# Nanobody substitutions against a DUF1499 domain-containing protein

The starting design is a 118-residue nanobody (VHH) that has no reliably predicted position on its target, a DUF1499 domain-containing protein from the Terrabacteria group. All structures and outcomes here are computed predictions, untested by experiment.

Target sequence: MFNLAGKKPNNLGVKDGKLASCPGTPNCVSSQSDRPQEKIAPLPAVSISELKKVIASMERITIIEETNNYLYAEFKSKLMGFVDDVEFYLDEAANVIHVRSASRLGKSDLGVNRQRIEAIRAKLNT

Starting binder: ELQLVESGGGLVQAGGSLTVSCAASGFTLSDYMMGWSRQAPGKERELVAYIFDDGRTGYEDTVKGRFTISRDNAKNTLYLQMNSLKPEDTAMYYCARVDPGPDPKIYWGQGTQVTVSG

Folding the sequences together gives this model.
């Protein structure tokens, strides 16, 4: 029916220990943001391999980039093909995985990006 | 209660113009992605135009330059202005609200018929 993938952002990756900031719209969450609408707790530190195993069990994921301390995946919706870009940065010094989960299009995501990170957190704790 | 009520359909000659409307109630239209889809007899429903909650719009290739989606937030109403109509534009036109998510929920109106003759 709809295919609303949008364009891949140009601000992906880790710069100086940080993922990109959220753009201020309510369709982005970040563990490195101080703004309450965007802020989410980082994930527990696990290897990128273990994280990959968890997210590979989730529907409509495509892993785009993987290193020893970074993982980037696209999550697509049914029917419409909306794409959310999800980044994970293993910060060994802080012993956490920092996250950014953001929609490419629109302003509001009705909580989808936050729900995704919390679902991953739940899977990591089992 | 969420309602989407389309109106403004009718019979129009090829090359003509028509505007269809969708009155929304039970929610604030500008808070959501909205769209127009159409279904011709014996064909699958297809997207023709959308407008995001941030105001960005998009169009299916066969209607680009001829159709304009817009909204009037004070009237809580979505519009589709259709110009240079062709017989192949003949279809039932449906207003839609799209809630995002991994399994998006789509709310449809009942549709308004547009028939292009000639």
């Amino acid at each position: 029916m709809f295919n609303l993938a949008g364009k891949k952002p140009n601000n992906l990756g880790v710069k100086d220990g940080k993922l990109a900031s959220c753009p201020g719209t309510p369709n982005c969450v970040s563990s490195q943001s101080d703004r309450p609408q965007e802020k989410i707790a980082p994930l527990p530190a696990v290897s990128i391999s273990e994280l990959k195993k968890v997210i590979a069990s989730m529907e409509r994921i495509t892993i785009i980039e993987e290193t020893n301390n970074y993982l980037y995946a696209e999550f697509k919706s049914k029917l419409m093909g909306f794409v959310d870009d999800v980044e994970f940065y293993l910060d060994e010094a802080a012993n956490v995985i920092h996250v950014r989960s953001a929609s490419r299009l629109g302003k509001s995501d009705l909580g989808v990006n936050r729900q995704r990170i919390e679902a991953i957190r739940a899977k990591l704790n089992t | 209660e969420l309602q989407l009520v389309e109106s403004g359909g009718g019979l129009v000659q090829a090359g003509g113009s028509l505007t269809v409307s969708c009155a929304a109630s039970g929610f604030t239209l500008s808070d959501y992605m909205m769209g127009w889809s159409r279904q011709a007899p014996g064909k699958e429903r297809e997207l023709v135009a959308y407008i995001f909650d941030d105001g960005r719009t998009g169009y299916e290739d066969t209607v680009k330059g001829r159709f304009t989606i817009s909204r009037d937030n004070a009237k809580n109403t979505l519009y589709l202005q259709m110009n240079s109509l062709k017989p192949e534009d003949t279809a039932m036109y449906y207003c839609a609200r799209v809630d995002p998510g991994p399994d998006p929920k789509i709310y449809w109106g009942q549709g308004t018929q547009v028939t292009v003759s000639g």

Numbering runs sequentially along each chain and follows no antibody scheme. Each design is made from the baseline, meaning the best design so far.

1. Tyr32 to Pro alters CDR1, which has no assignable contacts yet. Carrying this substitution, the binder forms a weaker predicted interaction than the baseline does. Its placement remains uncertain, so contacts cannot explain the drop. Tyr32 stays.

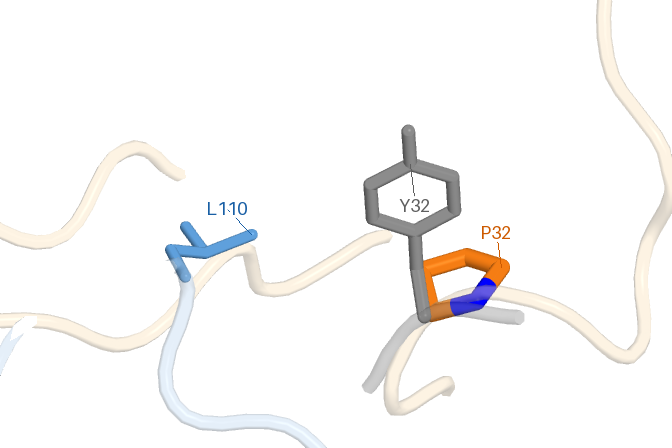
Tyr32 to Pro, with the old side chain in gray, the new one in orange and target Leu110 in blue. The close-ups each come from a single predicted structure, whose polar contacts are dashed; some don't hold up in repeat predictions, and the text doesn't count them.

2. Phe52 to Trp and Arg56 to Lys in CDR2 come with Pro102 to Glu in CDR3, all at positions without known partners. They leave the nanobody about as good a binder in the prediction. It still finds no definite seat on the target, and none is kept.

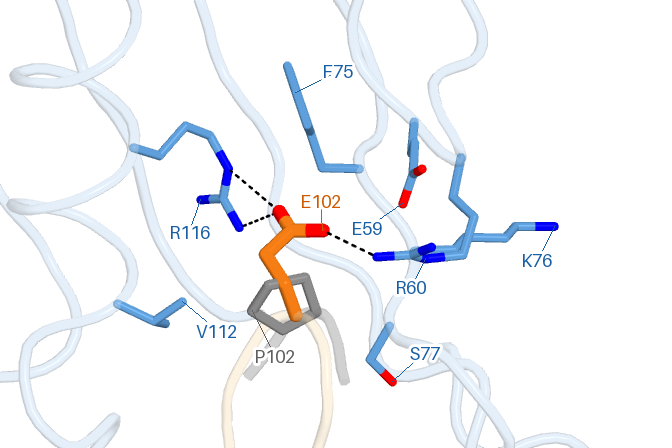
Pro102 to Glu, with target residues including Arg60, Lys76, Val112 and Arg116.

3. Pro100 to Arg replaces a CDR3 residue whose contacts are likewise undefined. Incorporating it is predicted to boost affinity, and this design becomes the baseline. The binder now has a defined position, with Arg100 lying against target Phe82 and hydrogen bonding to the backbone of target Leu105. Arginine probably anchors the loop by offering both a long stem for packing and hydrogen bond donors, which proline lacks.

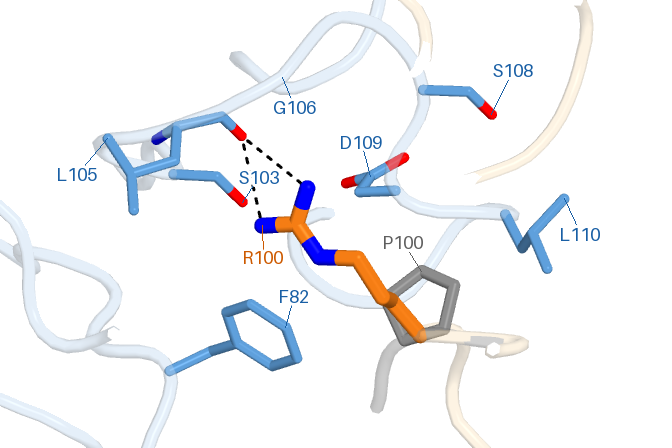
Pro100 to Arg, with target residues including Phe82, Ser103 and Leu105.

4. Gly101 to Asn adds a side chain where CDR3 only grazes target Asp109, Leu110 and Val112. The variant's computed affinity falls far below the baseline's, and Gly101 stays. The binder can no longer be placed reliably, suggesting that the loop needs glycine's small size or backbone freedom beside Arg100.

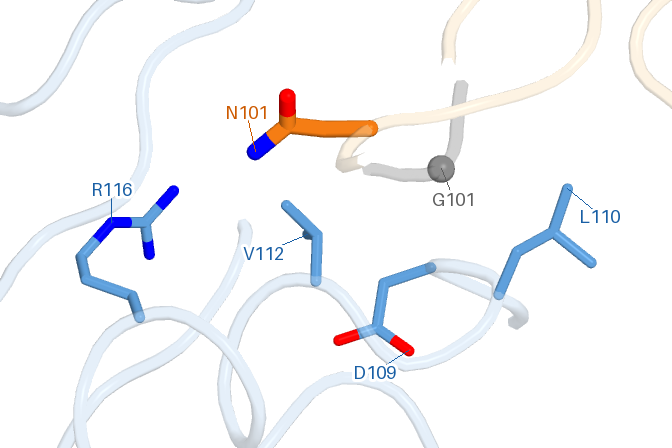
Gly101 to Asn laid onto the earlier design's pose, with target Asp109, Leu110, Val112 and Arg116.

5. Thr57 to Lys in CDR2 accompanies Pro104 to Glu in CDR3. The threonine has no lasting contact, while the proline rests on target Lys78 and Leu79. Bearing both substitutions, the binder is predicted to bind more strongly, and both carry forward. Lys57 finds no steady partner, but Glu104 hydrogen bonds to target Ser77 and the backbone of target Lys78, Leu79 and Met80. A carboxylate suits a run of backbone NH groups, making it the likelier contributor, though this design does not separate the two.

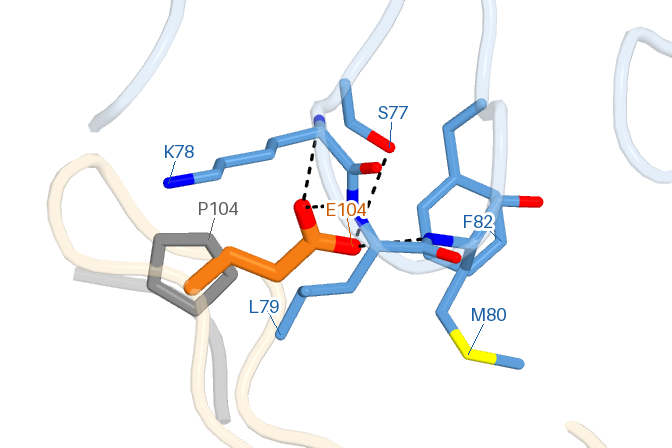
Pro104 to Glu, with target Ser77, Lys78, Leu79, Met80 and Phe82.

6. Val98 to Tyr enlarges a CDR3 residue that touches target Met80. With it, the modelled interaction roughly matches the baseline's, so Val98 stays. The ring meets the same methionine and apparently adds little here.

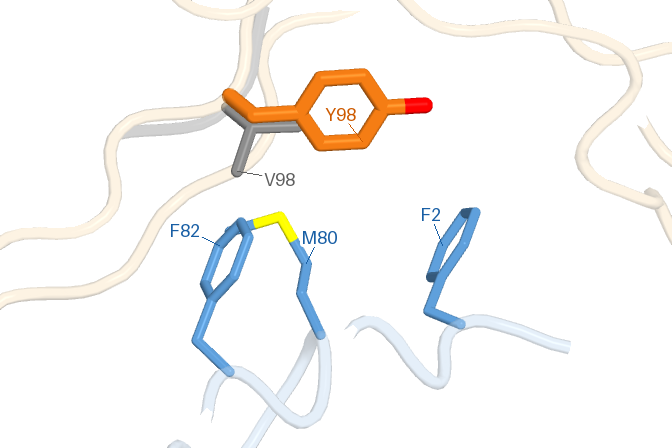
Val98 to Tyr, with target Phe2, Met80 and Phe82.

7. Tyr50 to Phe, Asp99 to Gly and Glu104 to Lys change residues that contact target Leu4, Leu110 and the Ser77 to Met80 stretch, respectively. Together they leave a far weaker predicted binder and are dropped. The binder loses its defined position. Lysine cannot accept the hydrogen bonds that glutamate did, a plausible cause, although the other substitutions may contribute.

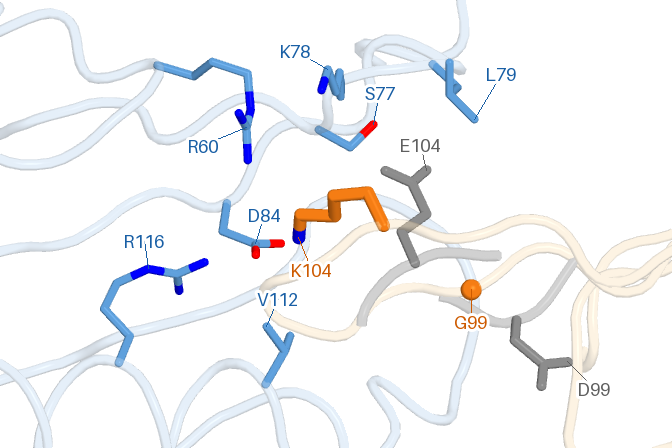
Glu104 to Lys and Asp99 to Gly, with target residues including Ser77, Lys78 and Leu79.

8. Tyr50 to Leu removes a CDR2 ring that sits against target Leu4. Incorporating it is not expected to alter affinity appreciably, and Tyr50 stays. Leu50 reaches target Phe2 as well as Leu4, while binder Ile106 loses touch with target Leu79. This nonpolar patch seems to accept either an aromatic or an aliphatic partner.

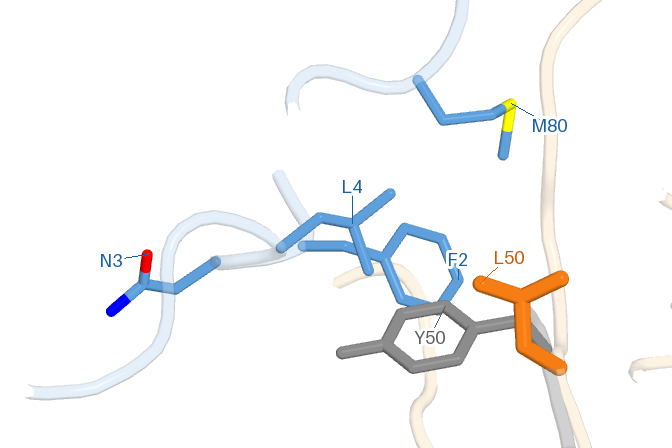
Tyr50 to Leu, with target Phe2, Asn3, Leu4 and Met80.

9. Asp31 to Phe, Phe52 to Leu and Val98 to Tyr span all three CDRs. Asp31 has no regular partner, Phe52 covers target Phe82, Leu105 and Gly106, and Val98 meets target Met80. Computed affinity increases, making this variant the baseline. Phe31 also lacks a partner, Leu52 keeps target Phe82 and Leu105, and Tyr98 keeps target Met80. Elsewhere, binder Met33 gains packing with target Met80, binder Glu104 does so with target Ser77, and binder Asp54 hydrogen bonds to the backbone of target Gly106. The gain may come from the loops settling more closely, and no single substitution can be credited.

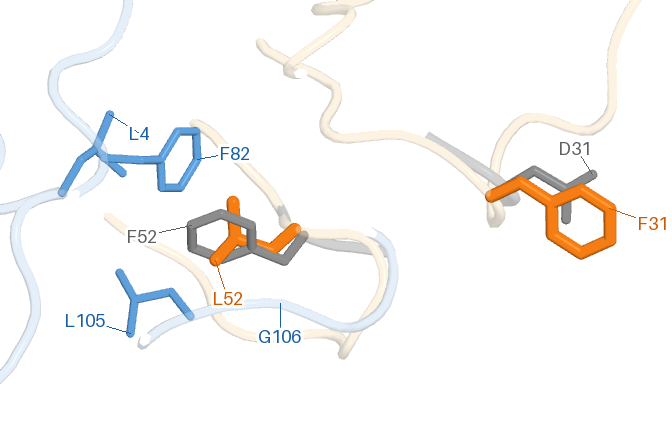
Phe52 to Leu and Asp31 to Phe, with target Leu4, Phe82, Leu105 and Gly106.

10. Ile106 to Leu moves the branch point of a CDR3 side chain that leans on target Leu79. Bearing it, the binder is modelled as binding more strongly, and Leu106 is kept. It now contacts target Met80, as does binder framework residue Leu47. Binder Tyr98 reaches target Phe82 and binder Arg100 forms a salt bridge with target Asp84, though binder Leu52 loses target Leu105. Since size and hydrophobicity hardly change, better shape fit is the likely reason.

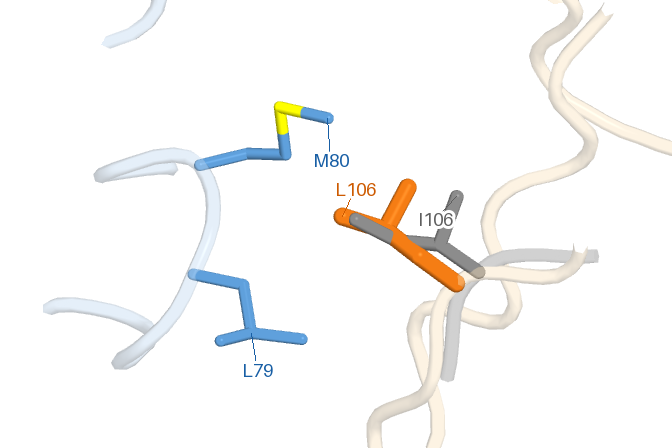
Ile106 to Leu, with target Leu79 and Met80.

11. Tyr32 to Phe takes the hydroxyl off a ring lying against target Leu110. Carrying it, the binder forms a predicted interaction about equal to the baseline's, and Tyr32 stays. Phe32 makes the same contact, so the hydroxyl appears dispensable.

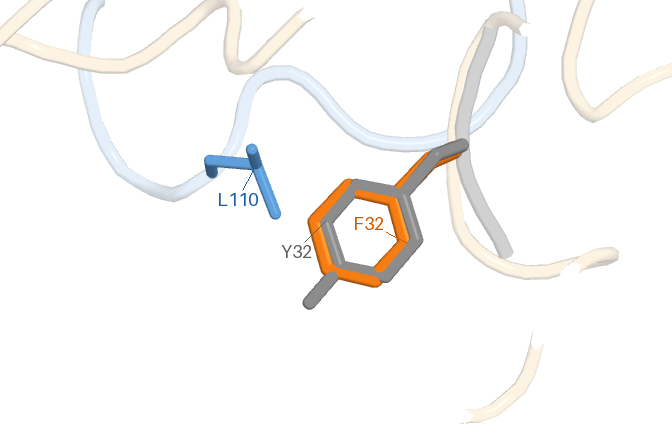
Tyr32 to Phe, with target Leu110.

12. Asp99 to Met is paired with Glu104 to Ile. The aspartate just brushes target Leu110, while the glutamate hydrogen bonds along target Ser77 to Met80. The pair leaves a much weaker binder in the prediction and is discarded. Met99 remains marginal. Ile104 touches target Lys78 and Leu79 without hydrogen bonding, binder Tyr98 loses target Phe82, and binder Pro102 loses target Val112 and Gln115. Packing alone probably cannot replace the carboxylate, although Met99 may share responsibility.

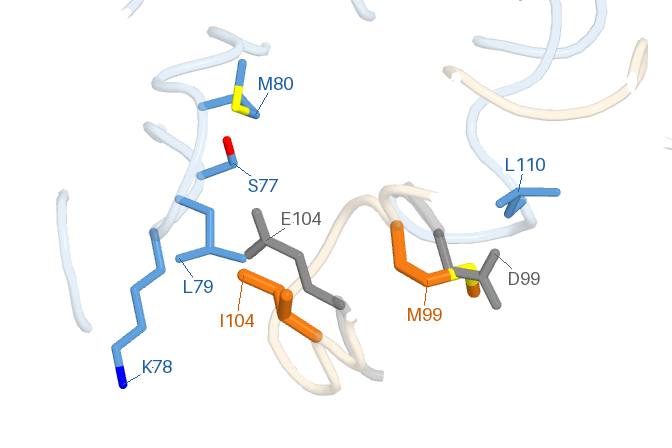
Glu104 to Ile and Asp99 to Met, with target Ser77 to Met80 and Leu110.

13. Arg100 to Tyr replaces the residue that lies on target Phe82, pairs with target Asp84, and hydrogen bonds to target Ser103 and the Leu105 backbone. Incorporating it is expected to reduce affinity, so Arg100 stays. Tyr100 contacts target Ser77, Phe82, Asp109 and Val112 and hydrogen bonds to target Asp84, while binder Tyr32 loses target Leu110. Broader packing apparently does not make up for arginine's charge and hydrogen bond pattern.

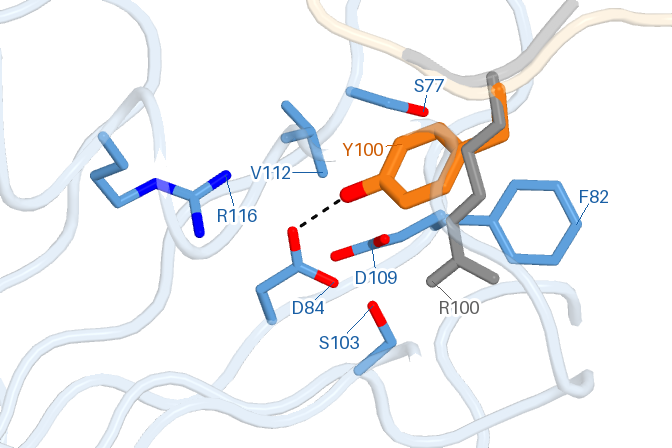
Arg100 to Tyr, with target residues including Phe82, Asp84 and Ser103.

14. Arg100 to Trp puts a larger ring in place of the same links to target Phe82, Asp84, Ser103 and Leu105. Predicted affinity decreases relative to the baseline, which stands. Trp100 touches target Phe82, Ser108 and Asp109 and hydrogen bonds to the Ser108 backbone. The missing salt bridge is again a likely cost, and binder Glu104 also loses its bond to the backbone of target Met80.

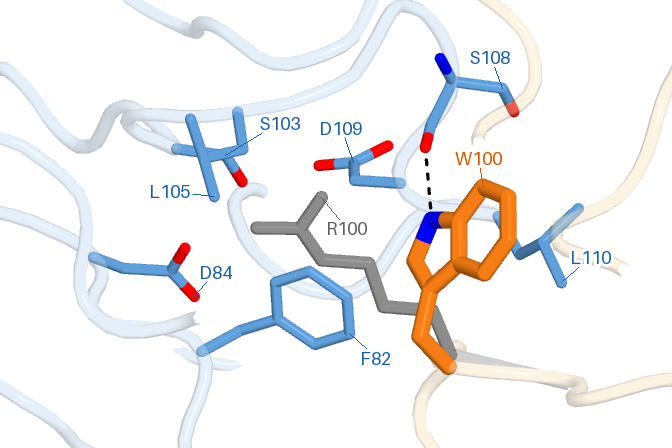
Arg100 to Trp, with target residues including Phe82, Asp84, Ser108 and Asp109.

15. Gly101 to Leu adds nonpolar bulk where the binder skims target Asp109, Leu110 and Val112. Bearing it, the binder is predicted to bind less strongly, and Gly101 stays. Leu101 settles against target Gly111, Val112 and Gln115, but binder Arg100 loses target Phe82, Ser103 and Leu105 and approaches the like-charged target Arg116. As with asparagine, a side chain here seems to disturb how the loop sits.

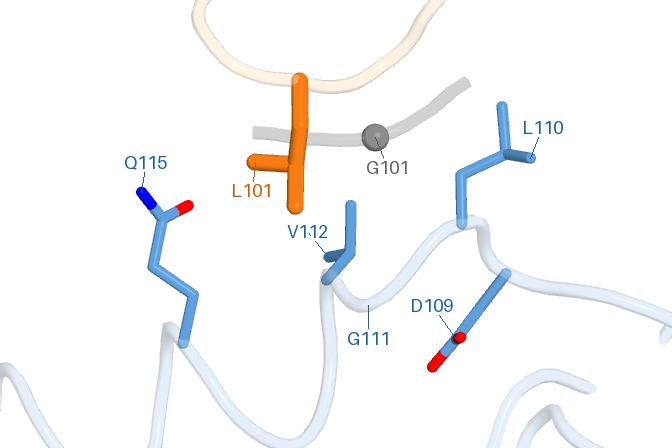
Gly101 to Leu, with target Asp109 to Val112 and Gln115.

16. Tyr98 to Phe, Asp99 to Gly and Arg100 to Lys change consecutive CDR3 residues. Tyr98 covers target Leu79, Met80 and Phe82, Asp99 scarcely reaches target Leu110, and Arg100 holds its network around target Asp84. Carrying all three, the binder forms a far weaker modelled interaction, and none is kept. Phe98 retains only target Met80, Gly99 has no stable contact, and Lys100 shifts to target Asp109 and the Ser108 backbone. Binder Pro102 and Leu106 also lose packing. Positive charge alone may be insufficient at position 100, but the effects cannot be separated.

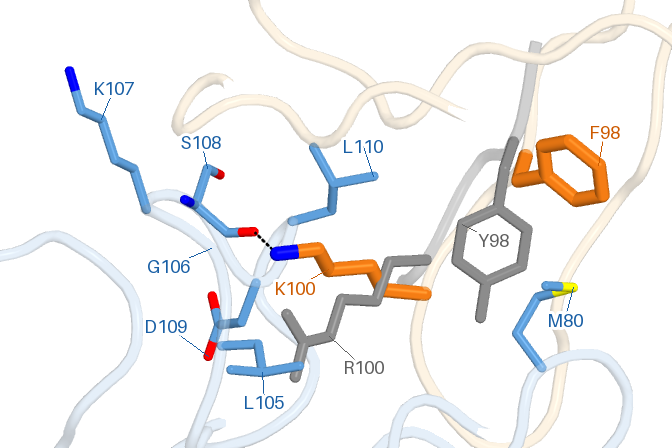
Arg100 to Lys and Tyr98 to Phe, with target residues including Met80, Ser108 and Asp109.

17. Glu104 to Asp shortens the acid that bonds along target Ser77 to Met80. It leaves a predicted binder of about equal strength, and Glu104 stays. Asp104 keeps the backbone bonds to target Lys78 and Leu79, and binder Tyr98 takes over bonding to target Ser77. Binder Arg100 loses its bond to target Leu105 and nears target Val112 and Arg116 without evident net cost. The carboxylate seems to matter more than its reach.

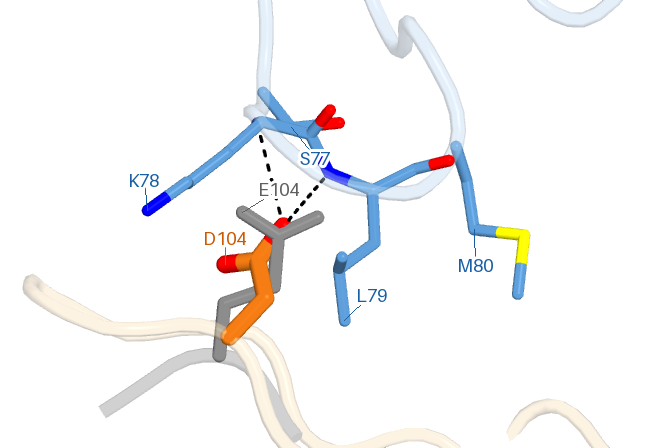
Glu104 to Asp, with target Ser77, Lys78, Leu79 and Met80.

18. Tyr59 to Phe, Glu104 to Tyr and Leu106 to Trp come together. Tyr59 lightly touches target Phe2, Glu104 holds target Ser77 to Met80, and Leu106 rests on target Met80. Incorporating them is predicted to reduce affinity sharply, so the baseline stands. Phe59 and Trp106 keep the same partners. Tyr104 lies against target Ser77 and Lys78 without hydrogen bonding, and binder Pro102 loses target Val112 and Gln115, though binder Tyr98 gains a bond to the backbone of target Lys78. Losing the carboxylate is the likeliest cause, but it is not isolated.

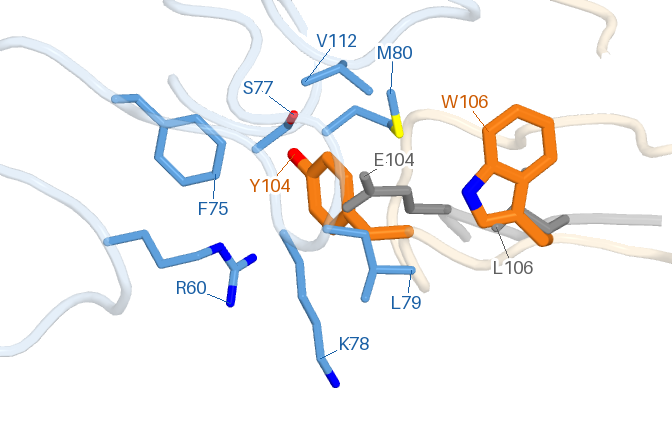
Glu104 to Tyr and Leu106 to Trp, with target residues including Ser77, Lys78 and Met80.

The best overall is design 10, predicted to bind far better than the start and with a confidently modelled interface. It carries Asp31 to Phe, Phe52 to Leu, Thr57 to Lys, Val98 to Tyr, Pro100 to Arg, Pro104 to Glu and Ile106 to Leu.

Final binder: ELQLVESGGGLVQAGGSLTVSCAASGFTLSFYMMGWSRQAPGKERELVAYILDDGRKGYEDTVKGRFTISRDNAKNTLYLQMNSLKPEDTAMYYCARYDRGPDEKLYWGQGTQVTVSG

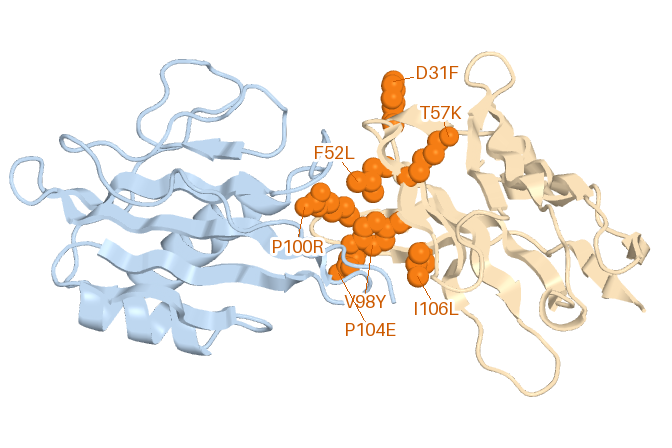
The whole final complex, with the target in pale blue, the binder in pale orange and side chains that differ from the start as orange spheres.

The predictions favor two polar anchors in the binder's CDR3. Position 100 does best with arginine, which lies on target Phe82 and pairs with target Asp84. Position 104 suits glutamate or aspartate, facing the backbone of target Lys78 and Leu79.

They also favor well-fitted nonpolar cover for target Met80 and Phe82, supplied by binder Met33, Leu47, Leu52, Tyr98 and Leu106, with leucine preferred to isoleucine at 106. At the edges, binder Asp53 and Asp54 meet the target's Gly106 to Ser108 loop, and binder Pro102 meets the target helix at Val112 and Gln115. Binder position 32 accepts tyrosine or phenylalanine, and position 50 tyrosine or leucine.

The predictions argue against aromatic rings at binder position 100, replacing Gly101, and proline at 32. Lysine at 100, non-acidic replacements for Glu104 and replacements for Asp99 also fare poorly, though each appears only alongside other substitutions. On this target, extra packing is not expected to help when it costs either anchor.